A loop tyrosine, set between a glutamate and a lysine, marks the spot where this nanobody's CDR3 meets its target, DNA polymerase III subunit chi from a gammaproteobacterium. The structures here are models, so every effect on binding is a prediction rather than a measurement.

Target sequence: MIFYYLISKLKKIAFFYILNDINQYRNNICQVIKQYYKKEYKIVVVANSDDLIEEIDNELWKFEQISFIPHTTYKKLDSTAPIIICKKNQIPENLVNSEFEILINLSDDFPKDYERYKIIIEFVLPDENMKKKSRDHYIMYKKNNFETIHEKILANG

Starting nanobody: EVQLQESGGGLVQAGGSLRLSCAASGSISKYLLLGWYRQAPGKQREVVAVITIGGSAAYVDSVKGRFTISRDNAKNTVYLQMNSLKPEDTAVYYCNVFNLGGVPLGEWGKGTLVTVSS

Numbering runs sequentially along each chain, without an antibody scheme. The tyrosine is the target's Y41. Nearby, a target helix offers F3, L6 and I7 to a nanobody face that includes framework residues, while CDR2 reaches the target's strand residues I13, F15, E147 and I149. Each mutant changes a nanobody residue in the baseline, the best design up to that point.

## K30->R

K30 in CDR1 hydrogen-bonds through its backbone to the target's K39. With arginine, predicted binding is essentially unchanged, and the baseline stays. The same bond forms, as expected of a contact that does not use the side chain.

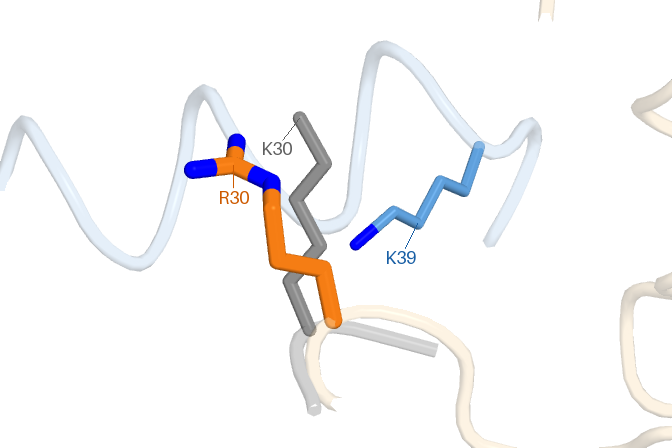
K30->R beside target K39, with the old side chain gray, the new one orange and target residues blue. Here and below, any dashes link polar atoms that lie close in one sampled model; the text goes by what most predictions agree on, which may be fewer bonds.

## N99->K

In CDR3, N99 hydrogen-bonds to the backbone of target K39 and rests against target Y41. Lysine is computed to be unfavorable. It keeps the tyrosine contact but bonds to the target's E40 backbone instead, and nanobody K30 loses its bond to K39. The short amide probably suits this spacing better.

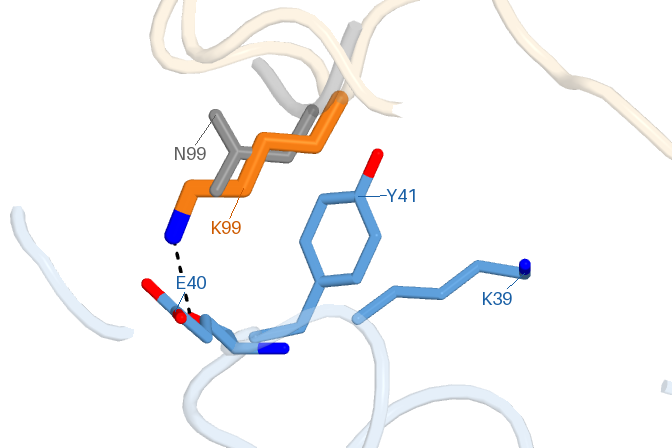
N99->K with target K39, E40 and Y41.

## I53->V

I53 in CDR2 lies against the target's F15 and I149. Shortening it to valine makes no real difference to the modelled interface, and isoleucine stays. Valine only grazes target I13, F15 and I149, so close packing here seems dispensable, at least for a nonpolar residue.

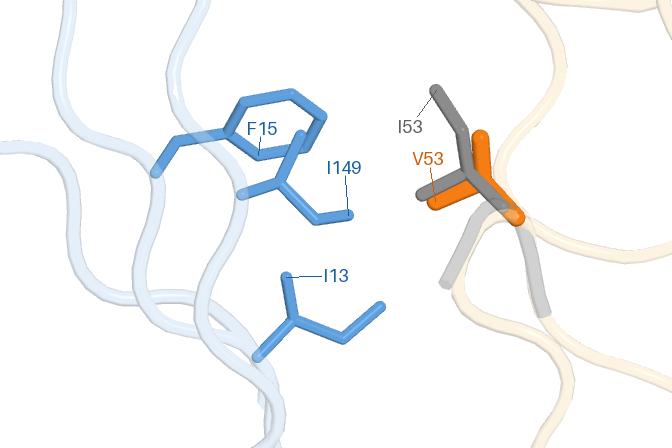
I53->V with target I13, F15 and I149.

## G102->Y

G102 in CDR3 just brushes the target's F3. Tyrosine is predicted to weaken binding. The model cannot place it reliably, so its contacts are unknown; lack of room for a ring is only a guess.

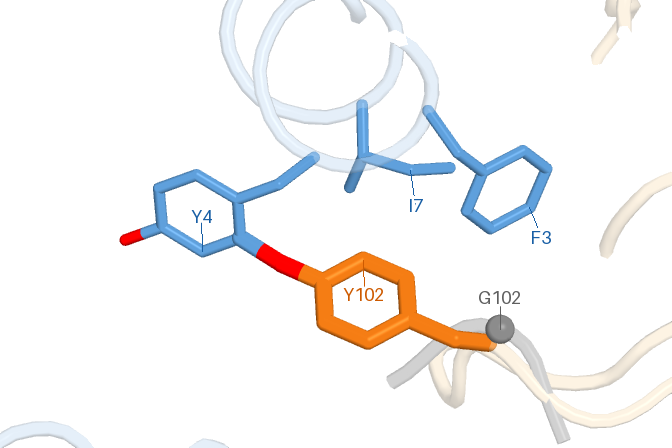
G102->Y with target F3, Y4 and I7.

## G101->R

The nanobody's G101 makes a backbone hydrogen bond to target Y4. With arginine the modelled interface improves greatly, and this mutant becomes the baseline. R101 forms a salt bridge with the target's E101 and a hydrogen bond to its E40 backbone. The Y4 bond goes, as does nanobody L100's contact with target E101, but a long cationic side chain pairing with both a carboxylate and the backbone probably more than repays them.

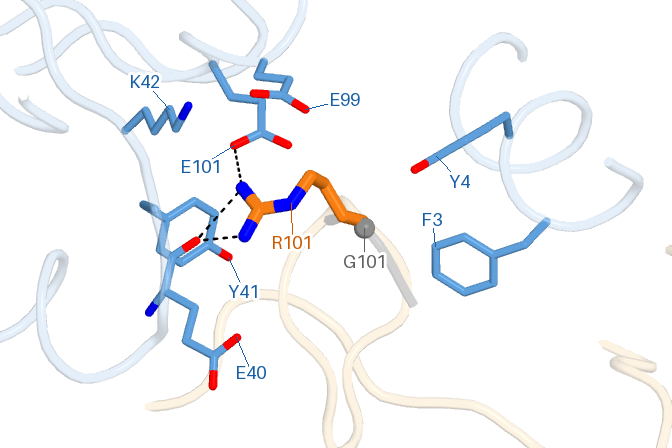
G101->R with target residues including Y4, E40 and E101.

## N99->S

Serine replaces the asparagine that bonds to the target's K39 backbone and touches its Y41. The modelled interface deteriorates. S99 loses the bond and only skims target F3 and Y41. Serine seems too short and lysine too long for what asparagine does here.

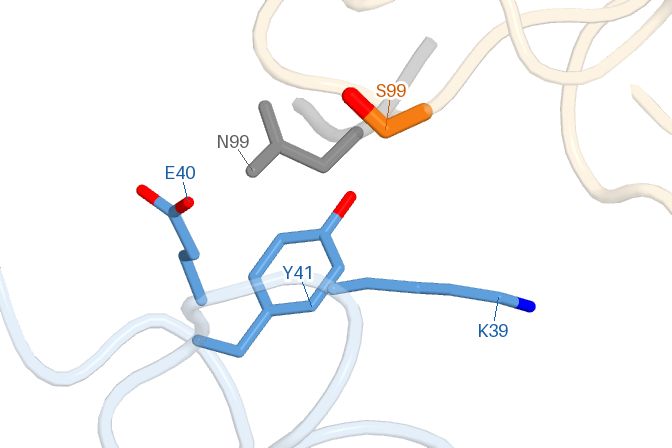
N99->S with target K39, E40 and Y41.

## A58->V

A58 in CDR2 sits against the target's L6 and L10. Valine is computed to be strongly unfavorable. It adds a contact with target K9, but the nanobody's L33 leaves target I7, its V50 leaves L10, and its S56 trades a bond to the K11 backbone for one to E147. The extra bulk probably pries neighbouring contacts apart.

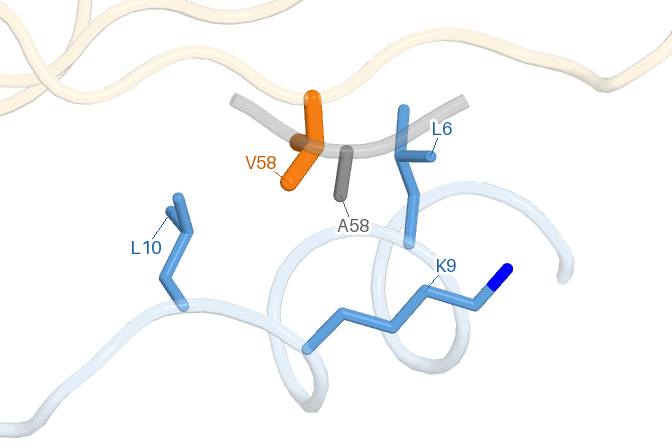
A58->V with target L6, K9 and L10.

## Y59->F

Nanobody Y59 has only a glancing contact with target L6. Removing its hydroxyl is computed to be neutral, so tyrosine stays. Phenylalanine is just as peripheral, and although nanobody L100 regains contact with target E101, no clear benefit follows.

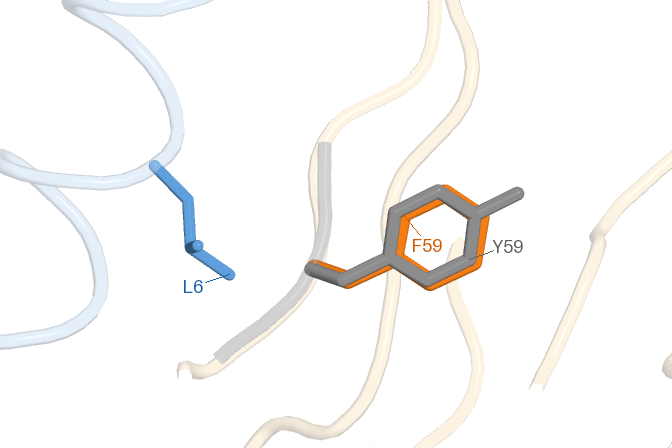
Y59->F near target L6.

## A57->T

A57 in CDR2 lies at the edge of the target's L10. The change to threonine is predicted to weaken binding. The contact remains equally faint, so the contacts do not explain the loss.

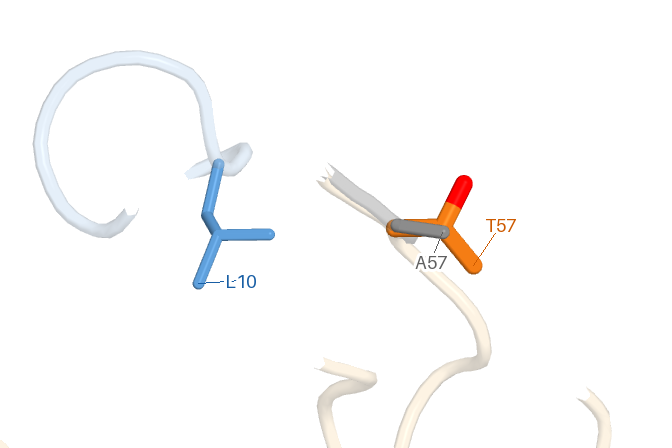
A57->T near target L10.

## F98->V

F98 in CDR3 scarcely reaches the target's Y41. Valine is computed to be favorable and joins R101 in the baseline. V98 settles against target F3, and nanobody L100 gains contacts with target I7 and E101, though framework V47 loses target I2. Removing the ring may let CDR3 sit more snugly against the helix.

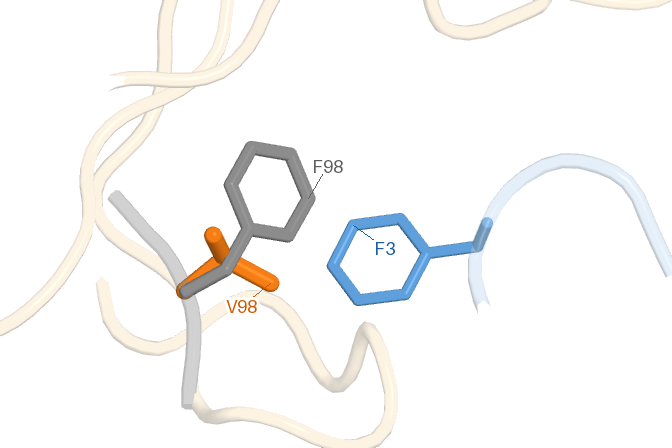
F98->V beside target F3.

## G54->N

G54 in CDR2 passes lightly over the target's E147 and I149. With asparagine, the modelled interface deteriorates sharply. The new side chain touches both, but nanobody T52 loses target I13, I53 loses target I149, and S56 shifts its bond from the target's K11 backbone to E147. The turn may need glycine's small size or backbone freedom.

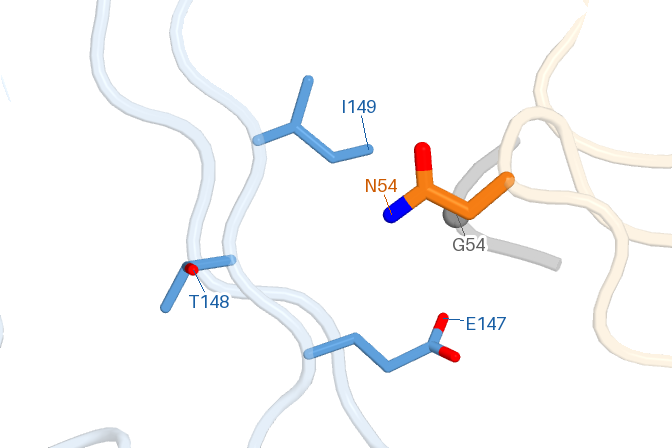
G54->N with target E147, T148 and I149.

## L100->M

The nanobody's L100 contacts the target's I7, Y41, E101, K118 and I119. Methionine is predicted to strengthen binding and is carried forward with V98 and R101. It keeps I7, Y41 and I119 and leaves the charged residues, while nanobody R101 now lies against target E101. A flexible, unbranched chain may fit the nonpolar patch better and give the arginine room.

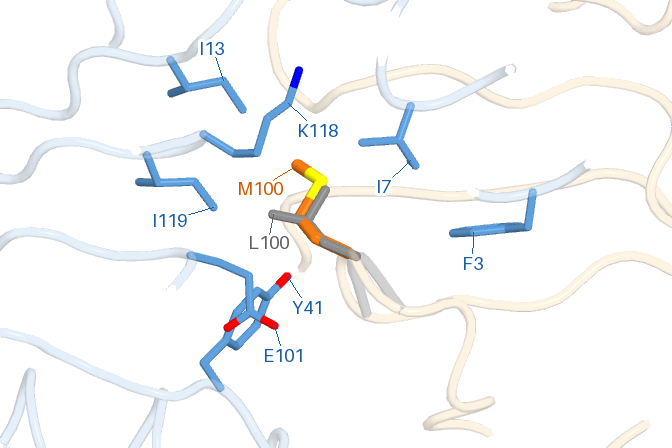
L100->M with target residues including I7, Y41, E101 and I119.

## I53->N

In this baseline, nanobody I53 leans on the target's I149. Asparagine is predicted to weaken binding greatly. The contact persists, so the cause is probably chemical: an amide gives up water to sit against a hydrocarbon that offers no hydrogen bond. That fits the tolerance of valine.

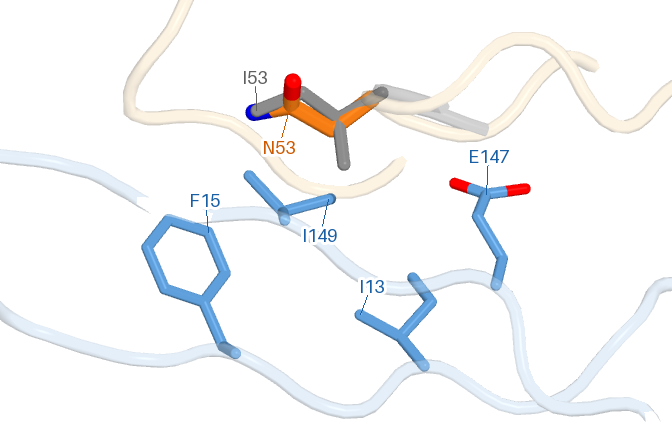
I53->N with target I13, F15, E147 and I149.

## V98->I

Nanobody V98 rests on the target's F3. Isoleucine leaves predicted binding about where it was, and valine is retained. I98 still touches F3, while nanobody L33 loses target F3 and I7. Either branched aliphatic residue seems to serve.

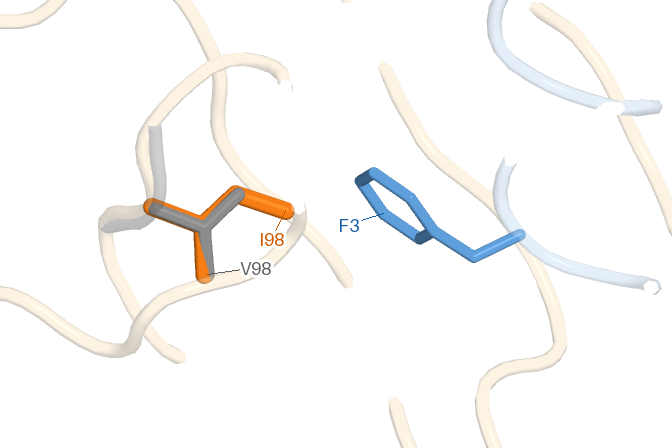
V98->I beside target F3.

## S56->Y

S56 in CDR2 touches target K11 and hydrogen-bonds to its backbone, while its own backbone bonds to target E147. The change to tyrosine is computed to be unfavorable. The ring lies against both residues and still bonds to K11, but the bonds involving backbone atoms are gone. Serine probably allows a closer fit.

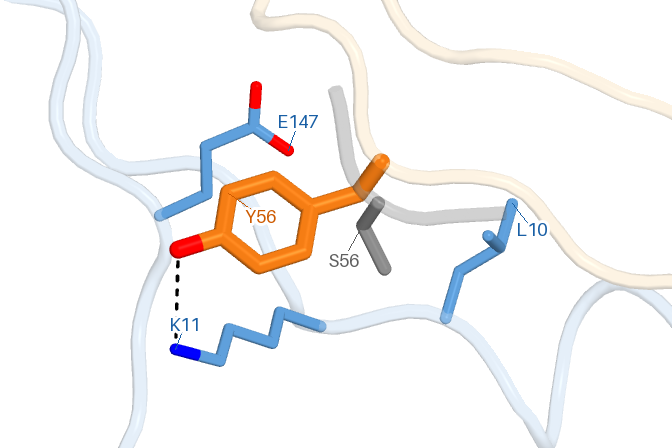
S56->Y with target L10, K11 and E147.

## G102->V

Valine replaces the CDR3 glycine that skims target F3. The modelled interface deteriorates severely. V102 reaches the target's F3 and I7, but nanobody L33 loses both and V98 loses F3. It appears to displace existing packing, and together with the tyrosine result this suggests there is little room for a side chain.

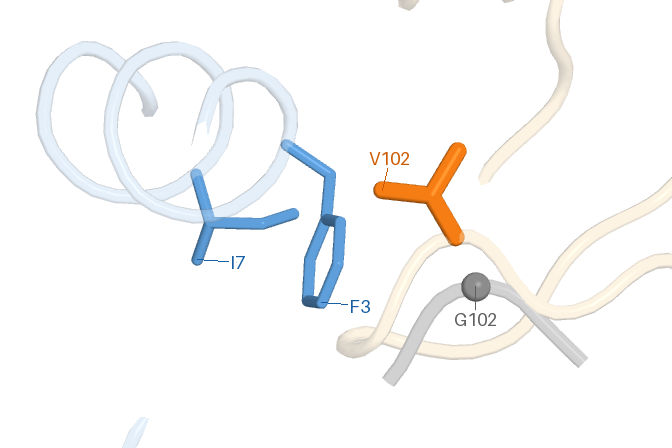
G102->V with target F3 and I7.

## A58->M

Methionine replaces the alanine facing target L6 and L10. Predicted binding weakens considerably. Like valine, it reaches target K9, while nanobody V50 loses L10 and S56 loses K11; new contacts with target F3 and E147 do not compensate. Since branched and flexible chains fare alike, size is the likely problem.

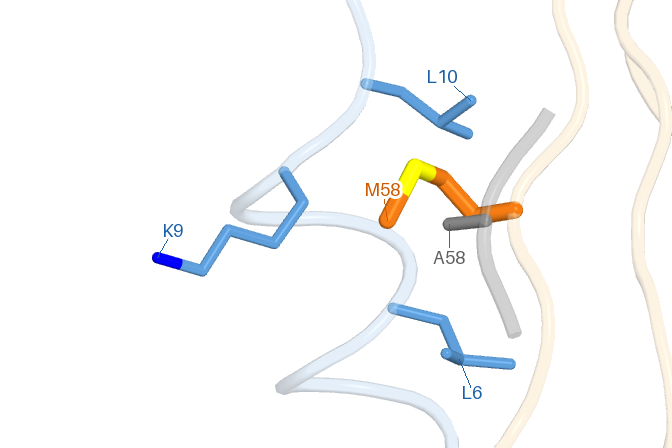
A58->M with target L6, K9 and L10.

## What this target wants

The best design is F98->V/L100->M/G101->R, with a confidently modelled interface and much stronger predicted binding than the start.

Final nanobody: EVQLQESGGGLVQAGGSLRLSCAASGSISKYLLLGWYRQAPGKQREVVAVITIGGSAAYVDSVKGRFTISRDNAKNTVYLQMNSLKPEDTAVYYCNVVNMRGVPLGEWGKGTLVTVSS

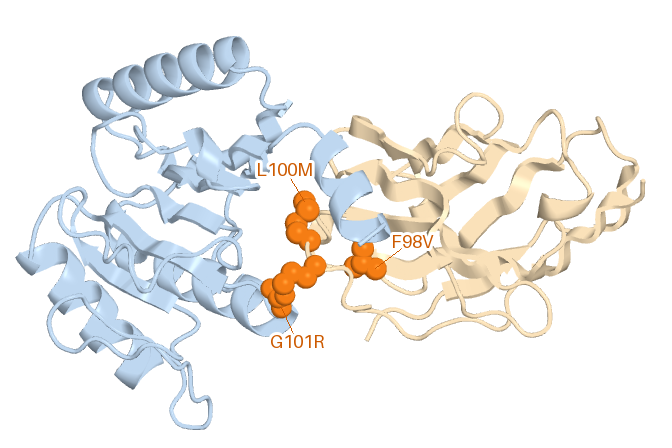
The final complex, with the target pale blue, the nanobody pale orange and the side chains that differ from the start as orange spheres.

The predictions favor a CDR3 matched to the surface around the target's Y41. Arginine at nanobody position 101 brings the largest gain, pairing with target E101 and the E40 backbone. Methionine at 100 covers target I7, Y41 and I119, valine or isoleucine at 98 meets target F3, and asparagine at 99 bonds to the target backbone at K39 and E40.

In CDR2, they favor a nonpolar residue at 53, near target I149, and serine at 56, between target K11 and E147. The nanobody's L32, L33, V47, V50 and V60 supply further hydrophobic contact, and its T52 bonds to target E147, though none of these was varied.

The changes to avoid, by these predictions, are a polar amide at nanobody position 53, lysine or serine at 99, and added bulk at G54, S56, A57, A58 or G102. At most of those small residues, a larger side chain makes new contacts only by giving up existing ones.